# Weighing nanobody mutations against an Enterobacterales toxin

The target, a toxin from Enterobacterales or one domain of it: MYKLSELADEDIYNIASYTIRHFGVTQAKLYHENLAKVFELLAKNPELGAECNWICSDIRRFQYKKHGIYYITLSNDILISRVLHQSIDIDVQDFPEHE

The starting nanobody: EVQLVESGGGVVQPGGSLRLSCAASGFTVSRSNMYWYRQAAGIERELIASIFASGNTDYVDSVKGRFTISRDNSENTMYLQMNSLRAEDTGLYYCAKIKGGGVGLPDPSNPEGFVWGQGTLVTVSS

Here is the predicted structure of the unmutated complex.
């Protein structure tokens, strides 16, 4: 099981908006259906993403197409923290605190 | 329980203004991604404005420059200021919040992934 942070939700909204504008609605739906499948895969196999402890404790990163999926492992699920384009400077990005 | 209640709709002449309110309970508006939709008769709900927990906003082209989405954290309320209203702005206006299960843009064809208000009617008539 996975949860989305509000920041990840906004990231995904922006990806959808960009994809619609440049590639059309069909490609946006396909990309986001596949993205949801990747989130489920990571929830079942949290170790698939590489450890990124230099960003935050316990954060992992999984590359999907041109985006890095950043997530943390919770007791029974994962929290998708950010979905950022691979060209984005990670050092200037906010990552949500989770309790 | 998460609840949304819209108010502020009414009858207004073309060129007029209205301010819609979306009172929220069960969550904090300033920490949530929230949306305004509208529905004209015989048409599906369409997304018109978005406000994110980050404070960023987004608008569809047909309302950009005329509508302003905002929020008041002390009242836990989101607003839509509608200026320069046109006949084609007539419709039921809903506020919405994602409750889970979806990714990407809010999808009104799958309404179970959202919390909706009851809607408030805006009529722009000469």

The site is mostly helical. The toxin's acidic Glu6, Asp9 and Glu10 lie beside Tyr13, and the surface continues past Ala16 and Ile20 to His32. Numbering is sequential along each chain and follows no antibody scheme. All structures and outcomes are computed, not measured: each effect comes from comparing predicted interfaces.

## 1. Position 97

Lys97, in the nanobody's CDR3 loop, grazes the toxin's Glu6. What happens with threonine in its place?

The mutant comes out behind the starting design in the prediction and cannot be placed reliably. Losing a positive charge near an acidic patch may be the cause.

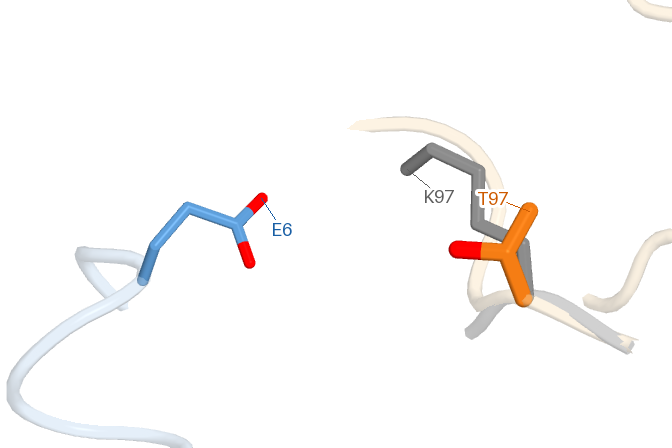
Threonine (orange) in place of Lys97 (gray), overlaid on the earlier pose, with the toxin's Glu6 (blue). Here and below, any dashes link polar atoms that lie close in one sampled model; the text counts only contacts that most of the models share.

## 2. Positions 52 and 104

Phe52 in CDR2 rests against the toxin's Glu10 and Tyr13, while Gly104 in CDR3 skims Ile12 and His32. How does the design fare with histidine in place of Phe52 and tyrosine in place of Gly104?

It takes a predicted loss, and its pose is uncertain. Histidine may pack less well, or tyrosine may crowd the loop.

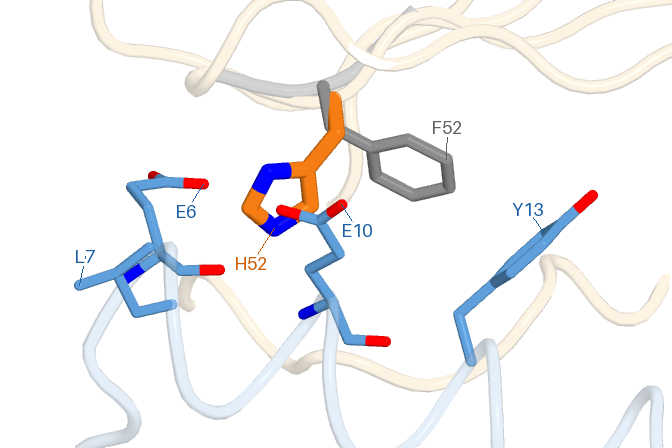
Histidine in place of Phe52, overlaid on the earlier pose, with the toxin's Glu10 and Tyr13.

## 3. Position 52

What about asparagine alone in place of Phe52, against the same toxin residues?

This mutant falls behind in the prediction, with no dependable pose. A small amide probably cannot replace the ring's broad packing surface.

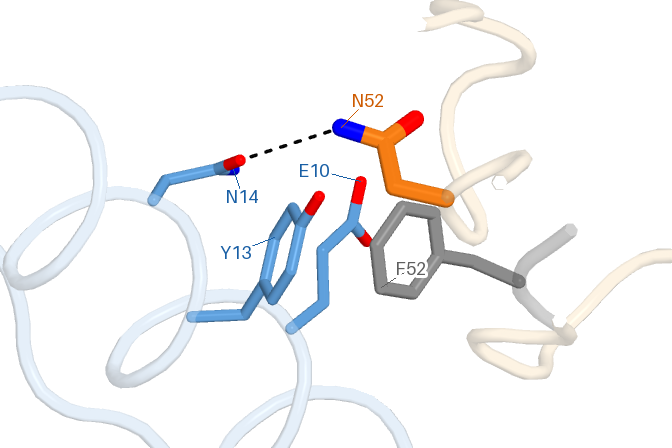
Asparagine in place of Phe52, with the toxin's Glu10, Tyr13 and Asn14.

## 4. Positions 100 and 105

In CDR3, Gly100 has no lasting contact, and Leu105 lies against the toxin's Tyr13 and Ala16. What follows from proline in place of Gly100 and phenylalanine in place of Leu105?

A predicted gain makes this the running best. Pro100 makes no stable contact, but Phe105 meets the toxin's Ala16, Ile20, Ala28, Lys29 and His32, and the nanobody's Val103 adds a backbone hydrogen bond to His32. The ring may fill the space between helices while proline stiffens the loop; neither is tested alone.

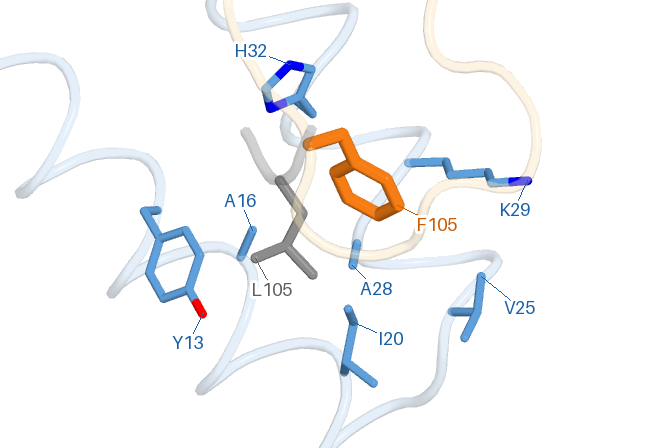
Phenylalanine in place of Leu105, with the toxin's Ala16, Ile20, Ala28, Lys29 and His32.

## 5. Position 98

Ile98 in CDR3 makes no consistent contact. Does valine in its place matter?

The prediction is essentially unchanged, and the running best stays. Valine only brushes the toxin's Asp9, to which neither hydrocarbon side chain is likely to offer much.

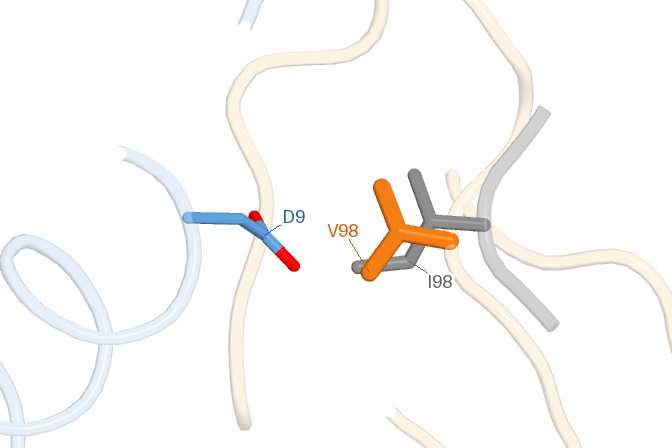
Valine in place of Ile98, with the toxin's Asp9.

## 6. Positions 98 and 107

Ile98 still lacks a partner, and Asp107 in CDR3 just reaches the toxin's Ile20 and Val25. What do arginine in place of Ile98 and tryptophan in place of Asp107 do?

The pair comes out ahead in the prediction and is carried forward. Arg98 forms a salt bridge with the toxin's Asp9, which also gains a hydrogen bond from the nanobody's Tyr35. Trp107 covers the toxin's Tyr13, Ala16, Ser17 and Ile20, though the nanobody's Val103 and Phe105 give up some packing. Charge pairing and burial of nonpolar surface could both contribute.

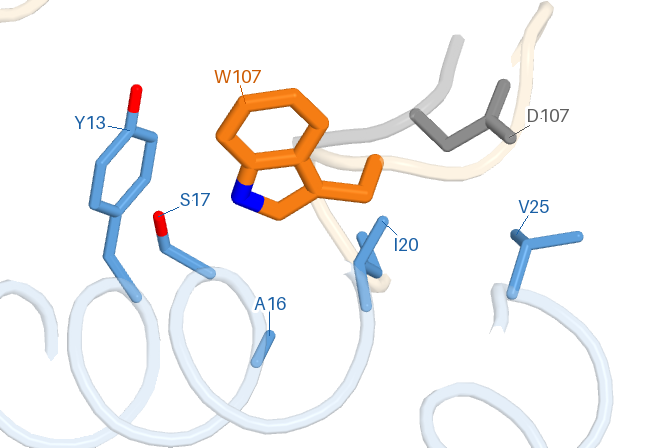
Tryptophan in place of Asp107, with the toxin's Tyr13, Ala16, Ser17 and Ile20.

## 7. Positions 102 and 107

Gly102 in CDR3 grazes the toxin's Leu4, and Trp107 spans its helix from Tyr13 to Ile20. How do tryptophan in place of Gly102 and methionine in place of Trp107 compare?

They come out level in the prediction and are not kept. Trp102 scarcely reaches Leu4, while Met107 retains the toxin's Ser17 and Ile20. A new backbone hydrogen bond from Phe105 to the toxin's His32 may offset the reduced coverage.

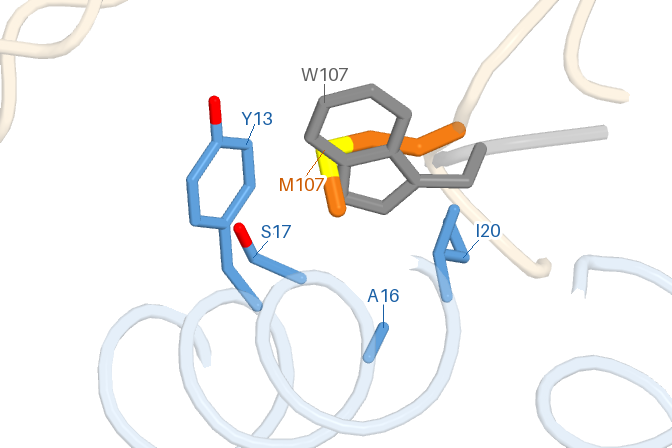
Methionine in place of Trp107, with the toxin's Tyr13, Ala16, Ser17 and Ile20.

## 8. Positions 33 and 113

Asn33 in CDR1 hydrogen-bonds to the toxin's Asp9 and to both backbone and side chain of Glu6; Gly113 in CDR3 has no regular partner. What comes of serine in place of Asn33 and asparagine in place of Gly113?

The predicted loss is large. Ser33 keeps only a backbone bond to Glu6, Asn113 finds no partner, and Trp107 leaves the toxin's Tyr13. The thinner hydrogen-bond network probably explains part of it.

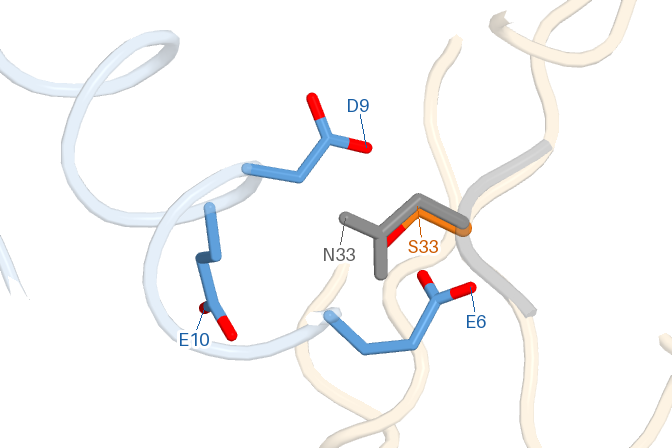
Serine in place of Asn33, with the toxin's Glu6, Asp9 and Glu10.

## 9. Positions 58 and 107

Asp58 in CDR2 hydrogen-bonds to the toxin's Tyr13, part of the patch under Trp107. What happens with phenylalanine in place of Asp58 and leucine in place of Trp107?

The mutant comes out far behind in the prediction. Phe58 touches Tyr13 without the hydrogen bond, and Leu107 reaches only the toxin's Ile20. Both mutations plausibly loosen the hold around Tyr13.

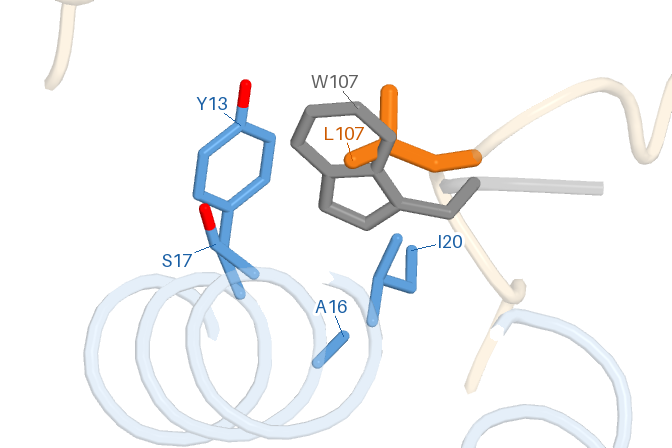
Leucine in place of Trp107, with the toxin's Tyr13, Ala16, Ser17 and Ile20.

## 10. Position 33

How does serine in place of Asn33, the partner of the toxin's Glu6 and Asp9, fare alone?

It brings a predicted loss. Ser33 still bonds to Glu6, but neither it nor the nanobody's Tyr35 bonds to Asp9, suggesting serine is too short to bridge both acids. The steeper drop in mutant 8 implies that Asn113 added a cost there.

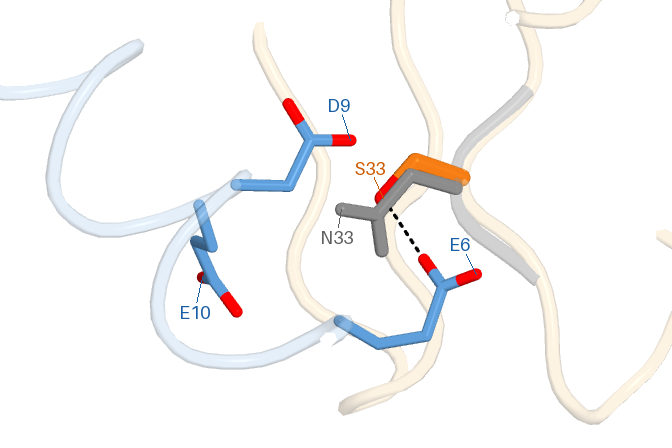
Serine in place of Asn33, beside the toxin's Glu6, Asp9 and Glu10.

## 11. Position 33

Facing those same toxin acids, what does arginine in place of Asn33 do?

The prediction puts it far behind, without a trustworthy pose. Despite its complementary charge, arginine is probably too long for asparagine's close-range bonds.

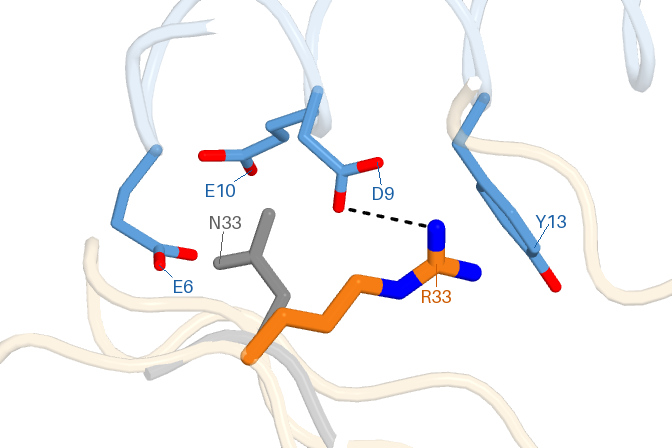
Arginine in place of Asn33, with the toxin's Glu6, Asp9, Glu10 and Tyr13.

## 12. Positions 50 and 105

Ser50 in CDR2 hydrogen-bonds to the toxin's Tyr13, and Phe105 sits against its Ala16, Ala28, Lys29 and His32. What about arginine in place of Ser50 and glutamate in place of Phe105?

A large predicted loss follows, leaving the pose unresolved. Arginine may crowd Tyr13, and glutamate may be costly to bury.

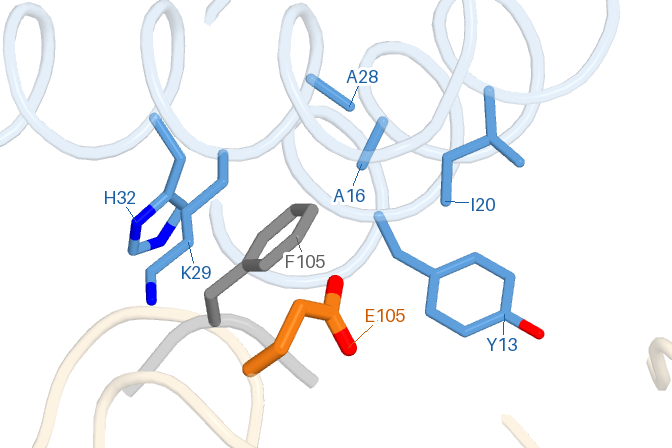
Glutamate in place of Phe105, overlaid on the earlier pose, with the toxin's Ala16, Ala28, Lys29 and His32.

## 13. Positions 53 and 107

Ala53 in CDR2 touches the toxin's Glu6, and Trp107 lies along its helix. Where do valine in place of Ala53 and aspartate in place of Trp107 leave the design?

It comes out behind in the prediction. Val53 adds contact with the toxin's Leu7, but Asp107 holds nothing steadily. The lost ring packing likely outweighs that addition.

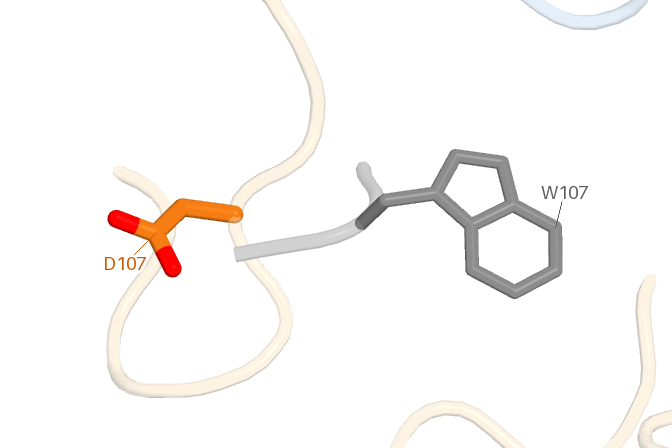
Aspartate in place of Trp107, with the earlier nanobody overlaid on the new pose.

## 14. Position 108

Pro108 in CDR3 has no persistent toxin contact. What does serine in its place change?

It yields a predicted gain and joins the running best. Ser108 merely brushes the toxin's Lys29, Phe105 trades the toxin's Ala16 for Val25, and the nanobody's Tyr35 loses its bond to Asp9. These contacts do not clearly explain the gain.

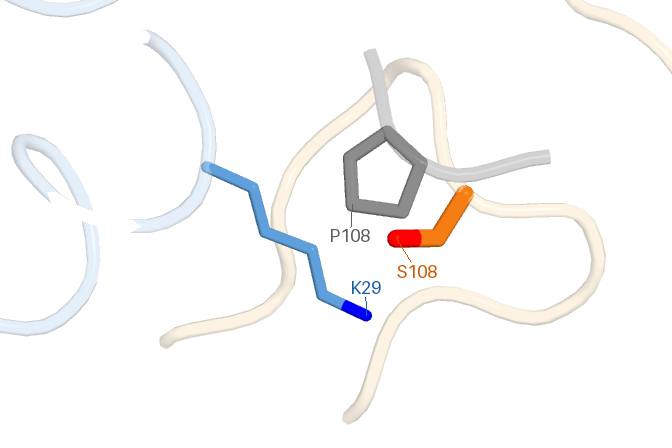
Serine in place of Pro108, with the toxin's Lys29.

## 15. Positions 33 and 105

Asn33 bridges the toxin's Glu6 and Asp9, and Phe105 now meets its Val25, Ala28, Lys29 and His32. How do phenylalanine in place of Asn33 and asparagine in place of Phe105 fare?

They land far behind in the prediction. Phe33 leans on the toxin's Asp9, Glu10 and Tyr13, and Asn105 keeps only His32. The nanobody's Ser54 and Asn56 lose their bonds to Glu10, and Lys97 its salt bridge to Glu6. Each new side chain seems mismatched to its patch.

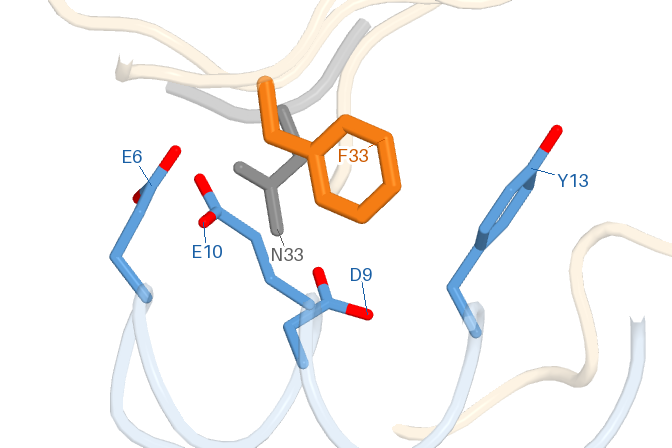
Phenylalanine in place of Asn33, with the toxin's Glu6, Asp9, Glu10 and Tyr13.

## 16. Positions 58 and 98

Asp58 bonds to the toxin's Tyr13, and Arg98 pairs with its Asp9. What results from lysine in place of Asp58 and glutamate in place of Arg98?

The result is a large predicted loss. Lys58 still touches Tyr13 but bonds to the toxin's Asn14 instead, Glu98 disengages, and the nanobody's Asn33 loses its bonds to Glu6. Repulsion between Glu98 and the acidic patch may contribute.

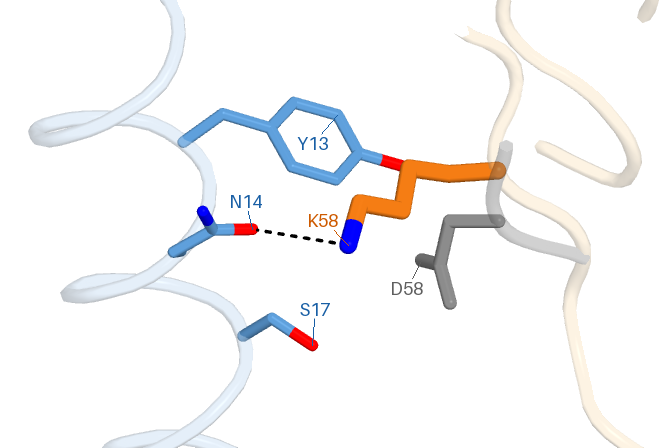
Lysine in place of Asp58, with the toxin's Tyr13, Asn14 and Ser17.

## 17. Positions 52 and 105

Phe52 covers the toxin's Glu10 and Tyr13, and Phe105 its patch from Val25 to His32. What happens with tryptophan in place of Phe52 and tyrosine in place of Phe105?

The mutant trails far behind in the prediction, with no reliable placement. One or both sites may lack room for a larger, more polar ring.

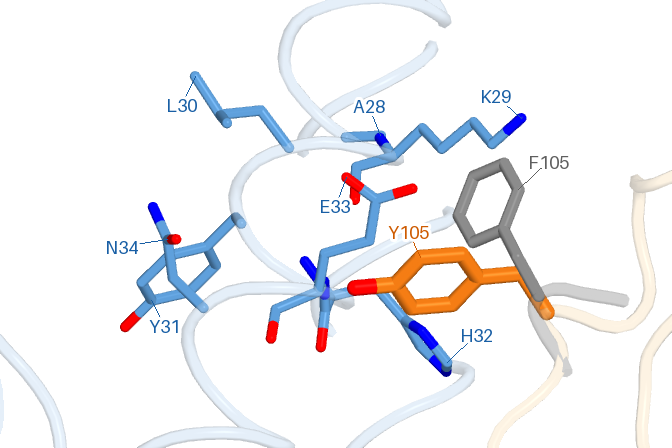
Tyrosine in place of Phe105, overlaid on the earlier pose, with the toxin's Ala28, Lys29 and His32.

## 18. Positions 31 and 107

Arg31 in CDR1 skims the toxin's Glu6, and Trp107 stretches from its Tyr13 to Ile20. What about lysine in place of Arg31 and proline in place of Trp107?

Together they give a predicted loss. Lys31 remains peripheral, Pro107 retains only Ile20, and Phe105 shifts from the toxin's Val25 back to Ala16. Reduced helix coverage is a likely cause.

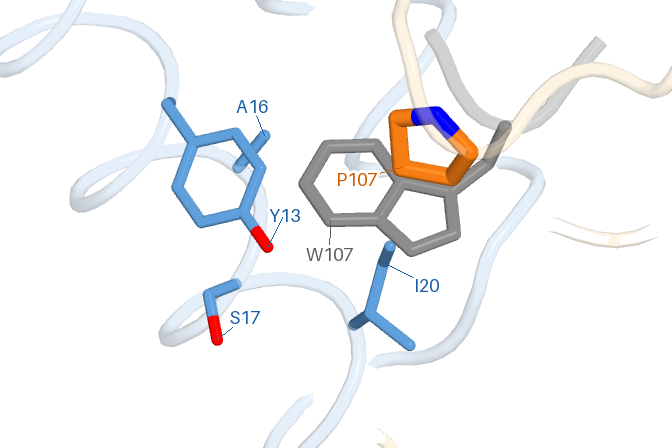
Proline in place of Trp107, with the toxin's Tyr13, Ala16, Ser17 and Ile20.

## 19. Positions 33 and 56

Asn33 bonds to the toxin's Glu6 and Asp9, and Asn56 in CDR2 to its Glu10. How do histidine in place of Asn33 and aspartate in place of Asn56 compare?

They come out far behind in the prediction, and the pose is uncertain. Histidine may fit the network poorly, and aspartate may repel Glu10.

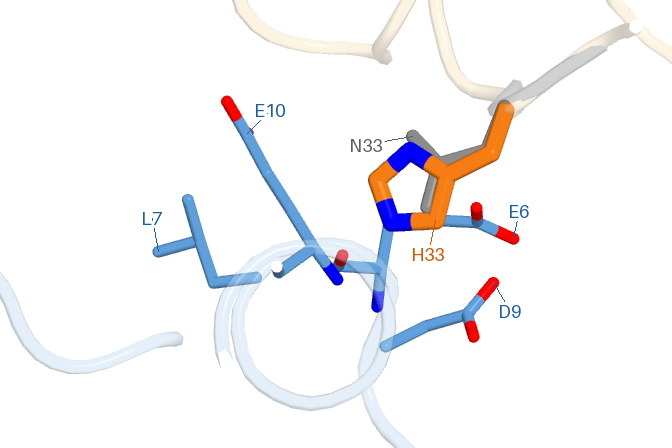
Histidine in place of Asn33, overlaid on the earlier pose, with the toxin's Glu6, Asp9 and Glu10.

## What the predictions favor

The best design overall is mutant 14, far ahead of the start in the prediction, with Arg98, Pro100, Phe105, Trp107 and Ser108 carried forward.

Its sequence: EVQLVESGGGVVQPGGSLRLSCAASGFTVSRSNMYWYRQAAGIERELIASIFASGNTDYVDSVKGRFTISRDNSENTMYLQMNSLRAEDTGLYYCAKRKPGGVGFPWSSNPEGFVWGQGTLVTVSS

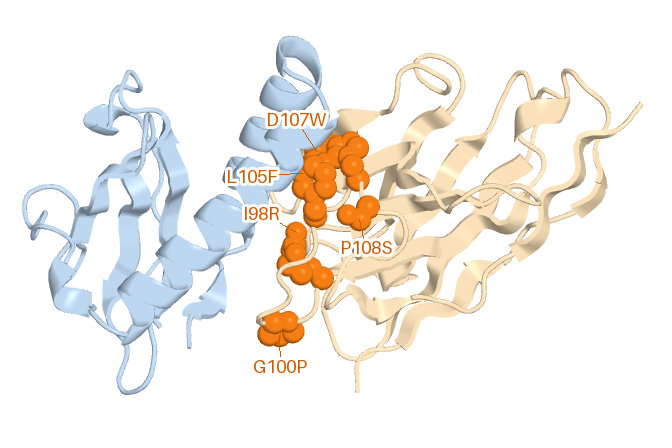
The final complex, with the toxin pale blue, the nanobody pale orange and side chains that differ from the start as orange spheres.

At the toxin's Glu6, Asp9 and Glu10, the predictions favor compact hydrogen-bond donors (Asn33, Ser54, Asn56) and positive partners (Lys97, Arg98). Around the toxin's Tyr13, they favor keeping the nanobody's Tyr35, Phe52 and Pro106 for packing, and Ser50 and Asp58 for hydrogen bonds. The helical surface from Ala16 to His32 suits large hydrophobic side chains, Phe105 and Trp107, though methionine may serve at 107. Beside them, serine is preferred to proline at 108.

The predictions argue against replacing Asn33 or Phe52, or removing the charge at 97. Paired mutations also suggest, less certainly, avoiding acids at 56, 98 and 107, bulky side chains at 50 and 58, and polar ones at 105.